The binder covers a mostly helical surface of its target, a Mor transcription activator domain-containing protein from Bacillota, together with a short loop between the helices. It is a nanobody, numbered sequentially along its chain. All structures and effects described here come from computational predictions assessed at the interface, and none is measured.

Target sequence, possibly one domain of the protein: MNYINATKVLPKELINEIQQYITGDYLYIPVKNKRQPWGAKTGSKSLLMKRNQQIYTAFLAGTSIKKLAKQFFLSESSIRKILTSFEN

Starting nanobody: QVQLQESGGGLVQPGGSLRLSCAASGRISGMKRMSWFRQAPGKEREFVATALLYSDGTFYADSVQGRFTVSRDNAKNTVYLQMNSLKPEDTAVYYCAIAGDVSSDTPYYYWGQGTQVTVSS

Here is the predicted structure of the unmutated complex.
């Protein structure tokens, strides 16, 4: 496994924020594999992104996860995954 | 403790512009988004806009899409709301809010004191 010094790849400001959580240790950053802009089927990815943006905007406005799950026919776990994907 | 300080409110004619600021201080590490809400007299507080703090993501209520722009200055821990093409219906107290991780069934916000925006001929 190759280790990369964060100072070589990340802006200083982001490193400062990371240091609020972990300092002087190793951090695995997963590969980016969702919401690729150039995905194979643009129409289908666009529709899913639009749905997920509607879910997140409704949450920001105060709609509960339970109500979103009912409205969009998804599990509460799936709703939570969608919401956290915008914030991480 | 988190502290939010809004500024930039005032009186403006219809069609005019205002820029609101919200400076955050205190224990703000780990916060994920800063949002603007507004409350007109006799009405429920409503969502206006959000800026994500760790990406370039921005989100808007339908009623302000295309007229309002949210932006941030990370060096100053400040979020801005540029309000263009203002209408009398935009008259409200505007609140800044900040939130961390999605950990509860509904969003949990820390709130500022609010700044009055009045759009009137």
């Amino acid at each position: 496994m190759n280790y990369i010094n964060a100072t070589k790849v990340l802006p200083k400001e982001l490193i400062n924020e990371i240091q609020q959580y972990i300092t002087g240790d190793y951090l695995y950053i997963p590969v980016k594999n969702k919401r690729q802009p150039w995905g194979a089927k643009t129409g289908s990815k666009s529709l899913l992104m639009k749905r997920n943006q509607q879910i997140y905007t409704a949450f920001l406005a105060g709609t509960s996860i339970k109500k979103l799950a009912k409205q969009f026919f998804l599990s509460e776990s799936s709703i939570r995954k969608i919401l956290t994907s915008f914030e991480n | 403790q988190v502290q939010l300080q809004e500024s930039g409110g005032g009186l403006v004619q219809p069609g005019g512009s205002l820029r609101l600021s919200c400076a955050a201080s205190g224990r703000i590490s780990g916060m994920k988004r800063m949002s603007w809400f507004r409350q007109a007299p006799g009405k429920e507080r409503e969502f206006v806009a959000t800026a994500l703090l760790y990406s370039d993501g921005t989100f808007y209520a339908d009623s302000v899409q295309g007229r309002f722009t949210v932006s941030r200055d990370n060096a100053k821990n400040t979020v801005y709301l540029q309000m263009n093409s203002l209408k009398p219906e935009d008259t409200a107290v505007y609140y800044c809010a900040i939130a961390g991780d999605v950990s509860s069934d509904t969003p949990y916000y820390y709130w500022g004191q609010g700044t009055q925006v009045t759009v009137s001929s």

Every mutation is in the binder. Both chains begin with a phenylalanine at position 59, so the two are identified by chain.

## Step 1: position 106

If leucine were put in place of Thr106, binding would probably be little changed. This CDR3 threonine rests against the target's Ser64, whereas leucine only grazes the target's Phe59, so its larger nonpolar surface appears to find little use. The starting design remains the running best.

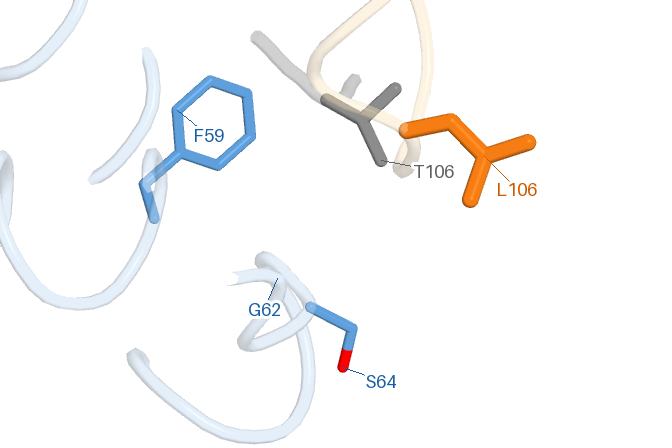
Leucine in place of Thr106 near target Phe59, Gly62 and Ser64, with the old side chain gray, the new one orange and target residues blue. Dashes in these pictures mark polar contacts in a single prediction; only those that persist from model to model count as bonds in the text.

## Step 2: positions 55, 59 and 109

Threonine in place of Ser55, tyrosine in place of Phe59 and aspartate in place of Tyr109 may render the binder more potent. In CDR2, position 55 stays peripheral, while Tyr59 keeps the packing on target Tyr56 and Leu60 but leaves Phe86. CDR3 Asp109 gives up a hydrogen bond to the target's Leu60 backbone, and framework Phe37 now meets target Ala61. No single mutation can be credited, and all three are carried forward.

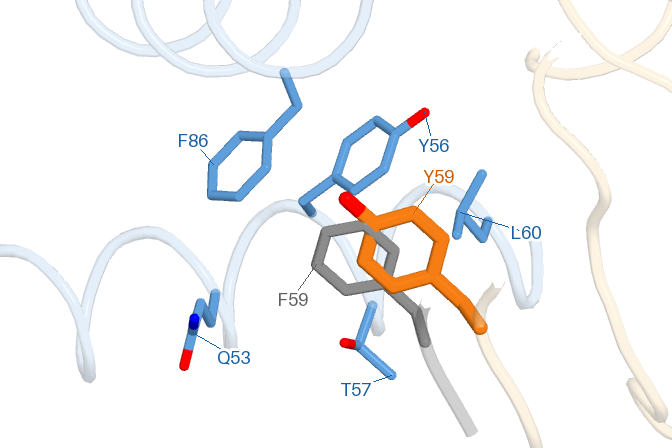
Tyrosine in place of binder Phe59, with target Tyr56, Leu60 and Phe86.

## Step 3: positions 32 and 104

With asparagine in place of Lys32 and arginine in place of Ser104, the binder is expected to grip about as tightly as the running best. CDR1 position 32 loses its hydrogen bond to target Asn88, and Arg104, like serine, only brushes target Ile65 and Arg80. Both contacts seem marginal, and neither mutation is kept.

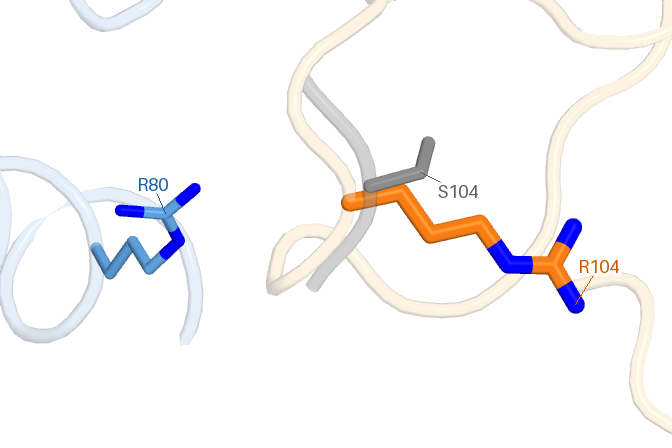
Arginine in place of Ser104, with target Arg80.

## Step 4: positions 33 and 59

If tyrosine were put in place of Arg33 and phenylalanine in place of Tyr59, binding would probably be compromised. The variant has no reliable modelled placement and is dropped. CDR1 Arg33 forms a salt bridge with target Glu87 that neutral tyrosine cannot supply, although either mutation could be responsible.

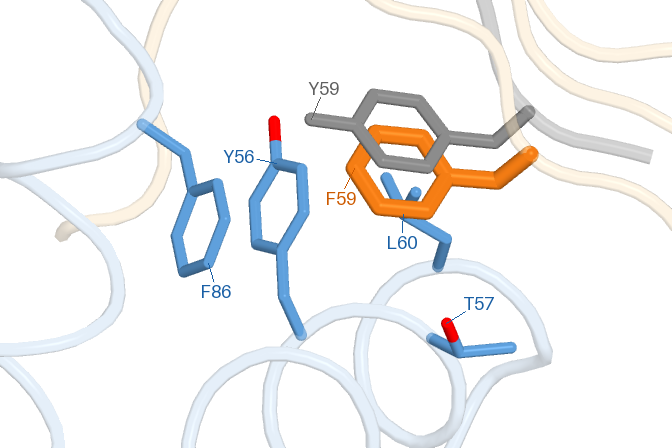
Phenylalanine in place of Tyr59, with target Tyr56, Leu60 and Phe86.

## Step 5: position 99

Glycine in place of Ala99 may render the binder far more potent than the running best. Neither residue steadily touches the target, but further along CDR3, Asp105 gains a backbone-to-backbone hydrogen bond with target Ile65 and packs against Lys66. Glycine permits backbone angles that alanine disfavors, which plausibly lets the loop settle onto the target. The mutation is carried forward.

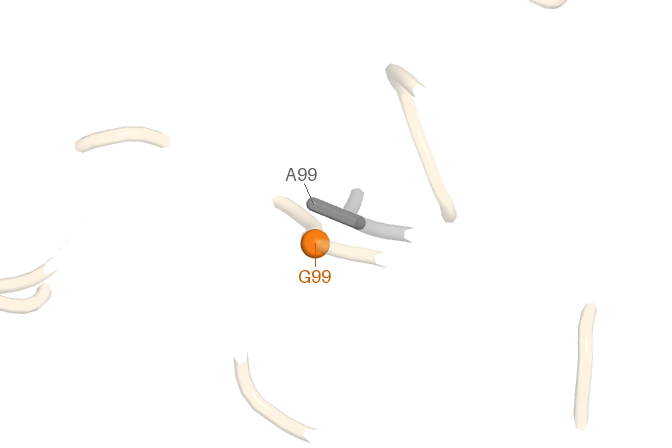
Glycine in place of Ala99, with no target residue close enough to be drawn.

## Step 6: positions 52 and 106

Once isoleucine is in place of Leu52 and proline in place of Thr106, the binder is predicted to grip far more loosely. CDR2 Ile52 adds target Tyr56 to its Glu87 contact, but Pro106 makes no steady contact. Backbone hydrogen bonds disappear from Val102 and Ser103 to target Arg80, and from Asp105 to target Ile65, suggesting that rigid proline distorts CDR3. The pair is discarded.

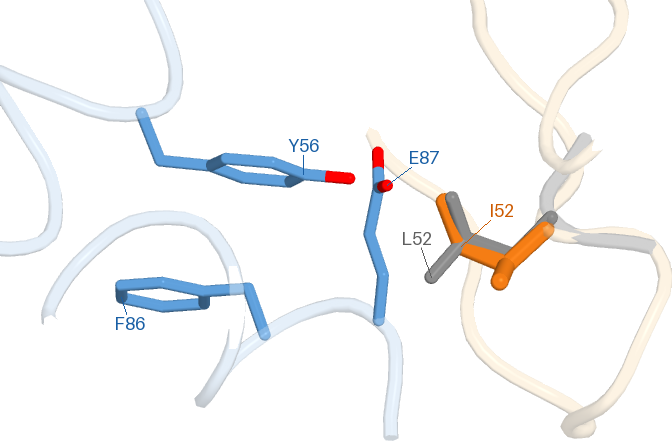
Isoleucine in place of Leu52, with target Tyr56, Phe86 and Glu87.

## Step 7: positions 59 and 103

If lysine were put in place of Tyr59 and glycine in place of Ser103, binding would probably stay much the same. Lysine still lies against target Tyr56 and Leu60, presumably through its hydrocarbon stem. The bond from position 103 to target Arg80 uses the binder's backbone and survives without a side chain. The running best stands.

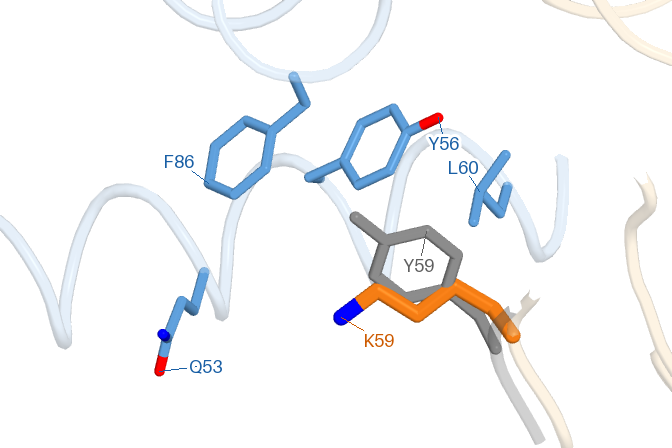
Lysine in place of Tyr59, with target Tyr56, Leu60 and Phe86.

## Step 8: positions 103, 105 and 106

Threonine in place of Ser103, with leucine in place of both Asp105 and Thr106, may render the binder less potent. Thr103 loses the bond to target Arg80, and Leu106 only skims target Ser64. Leu105 retains the backbone pairing with target Ile65 but cannot reproduce aspartate's side-chain bonds to the Ile65 and Lys66 backbone. These polar losses may explain the decline, and nothing is kept.

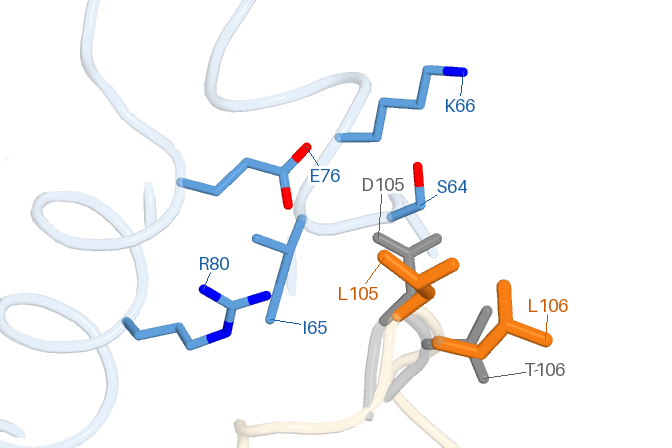
Leucine in place of Asp105 and Thr106, with target Ser64, Ile65, Lys66 and Arg80.

## Step 9: positions 32, 33 and 105

With arginine in place of Lys32, tyrosine in place of Arg33 and glycine in place of Asp105, the binder is expected to grip far more loosely. Arg32 remains peripheral. Tyr33 packs on target Leu60 and Glu87 without the salt bridge, and Gly105 loses the hydrogen bonds to target Ile65 and Lys66. Two polar anchors vanish together, so their shares cannot be separated. The variant is dropped.

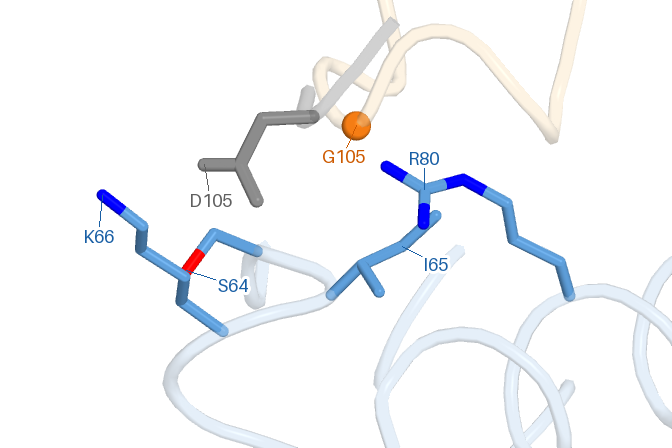
Glycine in place of Asp105, with target Ser64, Ile65, Lys66 and Arg80.

## Step 10: position 104

If phenylalanine were put in place of Ser104, binding would probably be severely compromised. Serine only brushes target Ile65 and Arg80, yet the variant cannot be placed with confidence. Arginine is tolerated here in step 3, so the difficulty may be the ring's rigid shape more than its size. Serine stays.

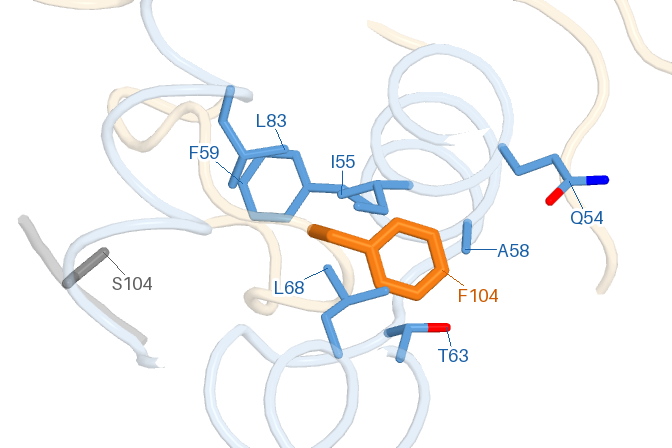
Phenylalanine in place of Ser104, laid onto the earlier design's pose, with target Ile55, Ala58, Phe59 and Leu83.

## Step 11: positions 32 and 52

Tyrosine in place of both Lys32 and Leu52 may render the binder far less potent. In the running best, Leu52 packs on target Glu87, and Lys32 lightly touches Glu87 and Asn88. Two rings might crowd this edge, but with no dependable pose the cause is uncertain. Neither is kept.

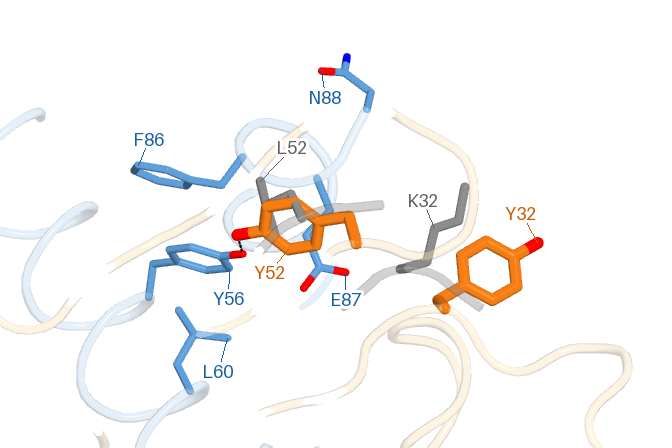
Tyrosine in place of Leu52 and Lys32, with target Tyr56, Phe86, Glu87 and Asn88.

## Step 12: position 50

Once tyrosine is in place of Thr50, the binder is predicted to grip far more loosely. The small CDR2 threonine sits directly against target Leu60, probably leaving no room for a ring. No convincing pose emerges, and threonine is retained.

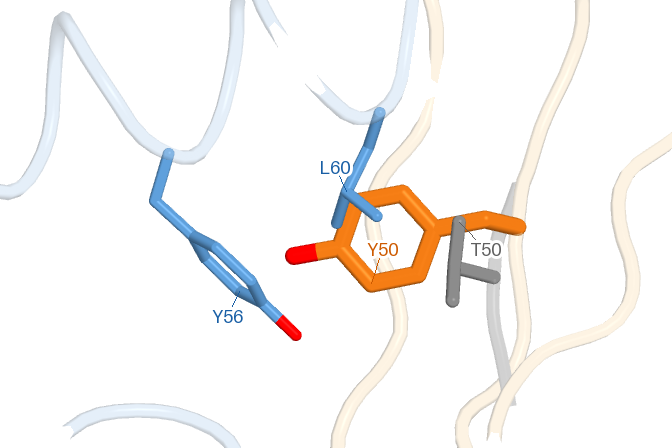
Tyrosine in place of Thr50, with target Tyr56 and Leu60.

## Step 13: position 59

If phenylalanine alone were put in place of Tyr59, binding would probably be compromised. It keeps target Tyr56 and Leu60 and adds Phe86, so lost packing does not explain the result. Since only the hydroxyl is removed, and lysine is tolerated in step 7, this site may favor a polar tip. Tyrosine stays.

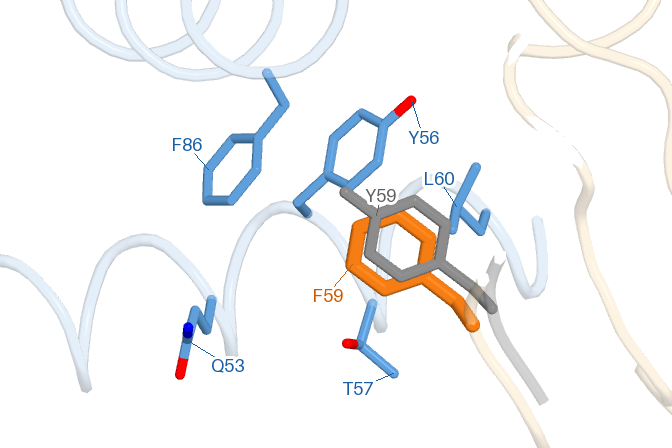
Phenylalanine in place of Tyr59, with target Gln53, Tyr56, Leu60 and Phe86.

## Step 14: positions 59 and 103

Leucine in place of Tyr59 and aspartate in place of Ser103 may render the binder far less potent. Leu59 keeps target Leu60 but exchanges Tyr56 for Thr57, and the binder's Leu52 leaves target Glu87. Asp103 preserves the backbone bond to target Arg80. The visible losses lie in CDR2, though aspartate may also contribute. Both mutations are discarded.

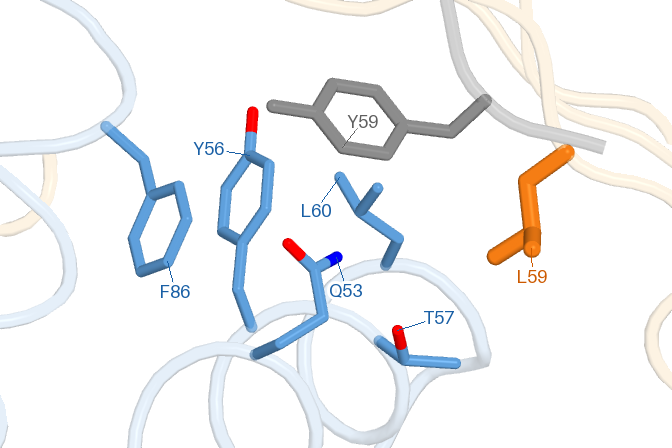
Leucine in place of Tyr59, with target Tyr56, Thr57 and Leu60.

## Step 15: position 102

With leucine in place of Val102, the binder is expected to grip about as tightly as the running best. Both residues pack on target Phe59 and Leu83 and bond to Arg80 through their backbone. Leucine trades packing on Arg80 for Thr84, apparently an even exchange. Valine is retained.

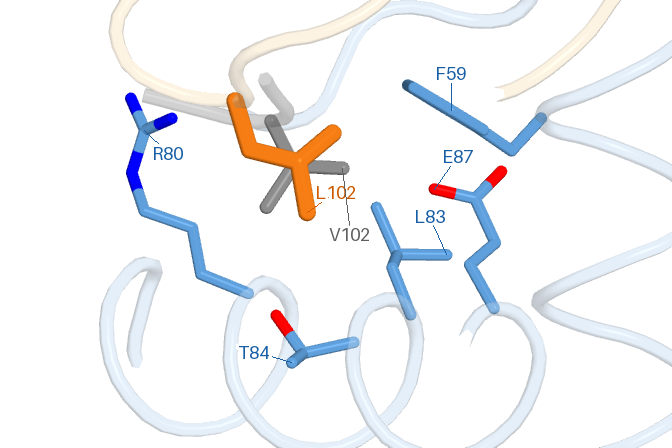
Leucine in place of Val102, with target Phe59, Arg80, Leu83 and Thr84.

## Step 16: positions 52 and 106

If isoleucine were put in place of Leu52 and leucine in place of Thr106, binding would probably be improved. Ile52 reaches target Tyr56 as well as Glu87, and Leu106 settles against target Ser64, although binder Val102 leaves target Leu83. Only position 106 differs from the step 6 variant, which implicates proline in that predicted loss. The present gain cannot be assigned to either mutation alone, and both are carried forward.

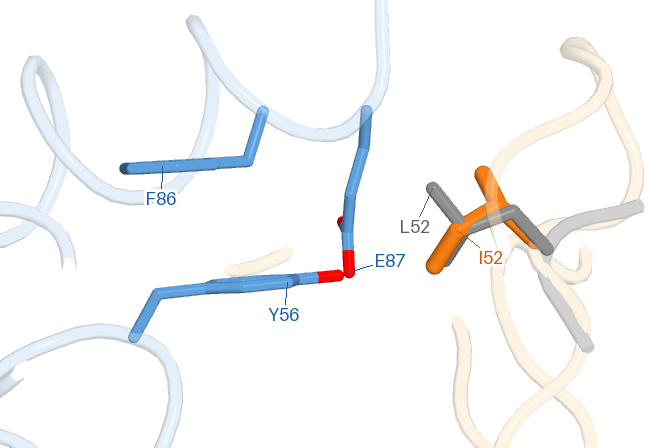
Isoleucine in place of Leu52, with target Tyr56, Phe86 and Glu87.

## Step 17: positions 59 and 106

Phenylalanine in place of Tyr59 and tyrosine in place of Leu106 may render the binder less potent. The phenylalanine again adds target Phe86, and Tyr106 packs on target Ser64 as leucine does. The contacts offer no clear explanation, but the result agrees with the cost of removing the hydroxyl in step 13. The running best stands.

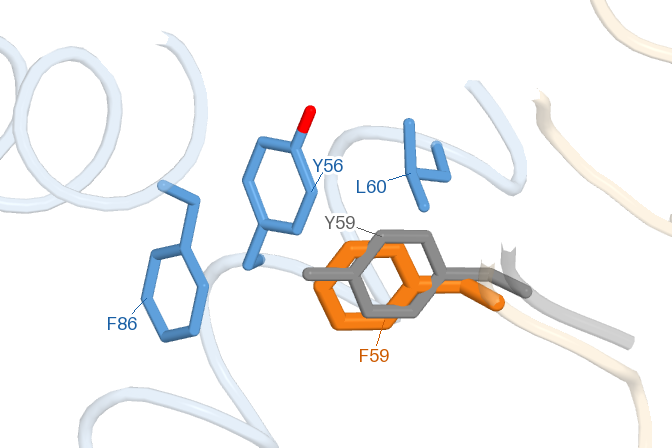
Phenylalanine in place of Tyr59, with target Tyr56, Leu60 and Phe86.

## Step 18: positions 103, 107 and 108

Once leucine is in place of Ser103, alanine in place of Pro107 and tryptophan in place of Tyr108, the binder is predicted to grip more loosely. Trp108 preserves the packing and hydrogen bond at target Leu60. Ala107 keeps target Phe59 but loses Gly62, and positions 102 and 103 both lose their backbone bonds to target Arg80. CDR3 appears less well seated, and none of the three is kept.

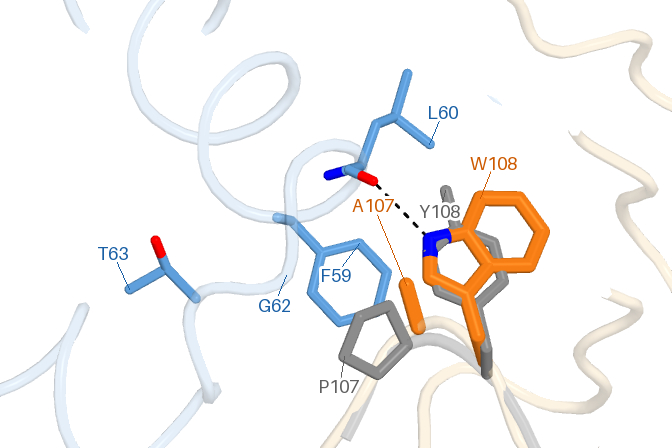
Alanine in place of Pro107 and tryptophan in place of Tyr108, with target Phe59, Leu60, Gly62 and Thr63.

## The final design

The best design overall is that of step 16, carrying Ile52, Thr55, Tyr59, Gly99, Leu106 and Asp109. Its interface is confidently modelled, and it is predicted to bind far better than the starting nanobody.

Final sequence: QVQLQESGGGLVQPGGSLRLSCAASGRISGMKRMSWFRQAPGKEREFVATAILYTDGTYYADSVQGRFTVSRDNAKNTVYLQMNSLKPEDTAVYYCAIGGDVSSDLPYDYWGQGTQVTVSS

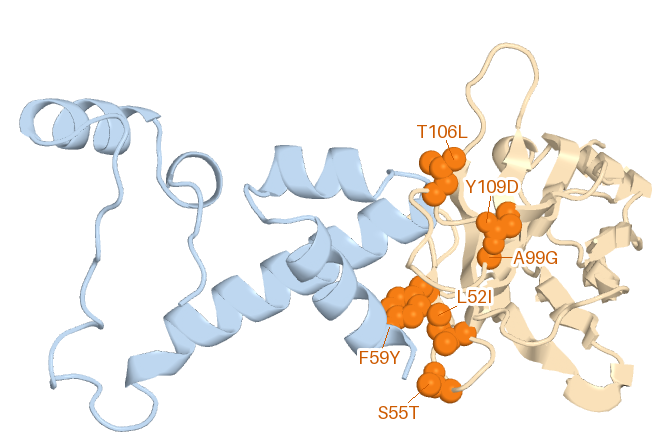
The final complex, with the target pale blue, the binder pale orange and side chains that differ from the start as orange spheres.

The predictions favor close packing over the target's Tyr56, Phe59, Leu60 and Ala61. The binder supplies this through framework Phe37 and Phe47, a small residue at 50, isoleucine at 52, polar-tipped tyrosine at 59, valine or leucine at 102, Pro107 and an aromatic hydrogen-bond donor at 108.

Around this patch, they favor Arg33 opposite target Glu87, Asp105 against the backbone of target Ile65 and Lys66, and a small residue at 103 in a loop whose backbone reaches target Arg80. Glycine at 99 gives the clearest predicted gain from a single mutation, probably by helping CDR3 adopt that shape.

The predictions disfavor tyrosine at 50, phenylalanine at 59 or 104, and proline at 106. Tyrosine at 33 or 52, leucine at 59 and loss of Asp105 also fare poorly, although each appears only in combination with other mutations.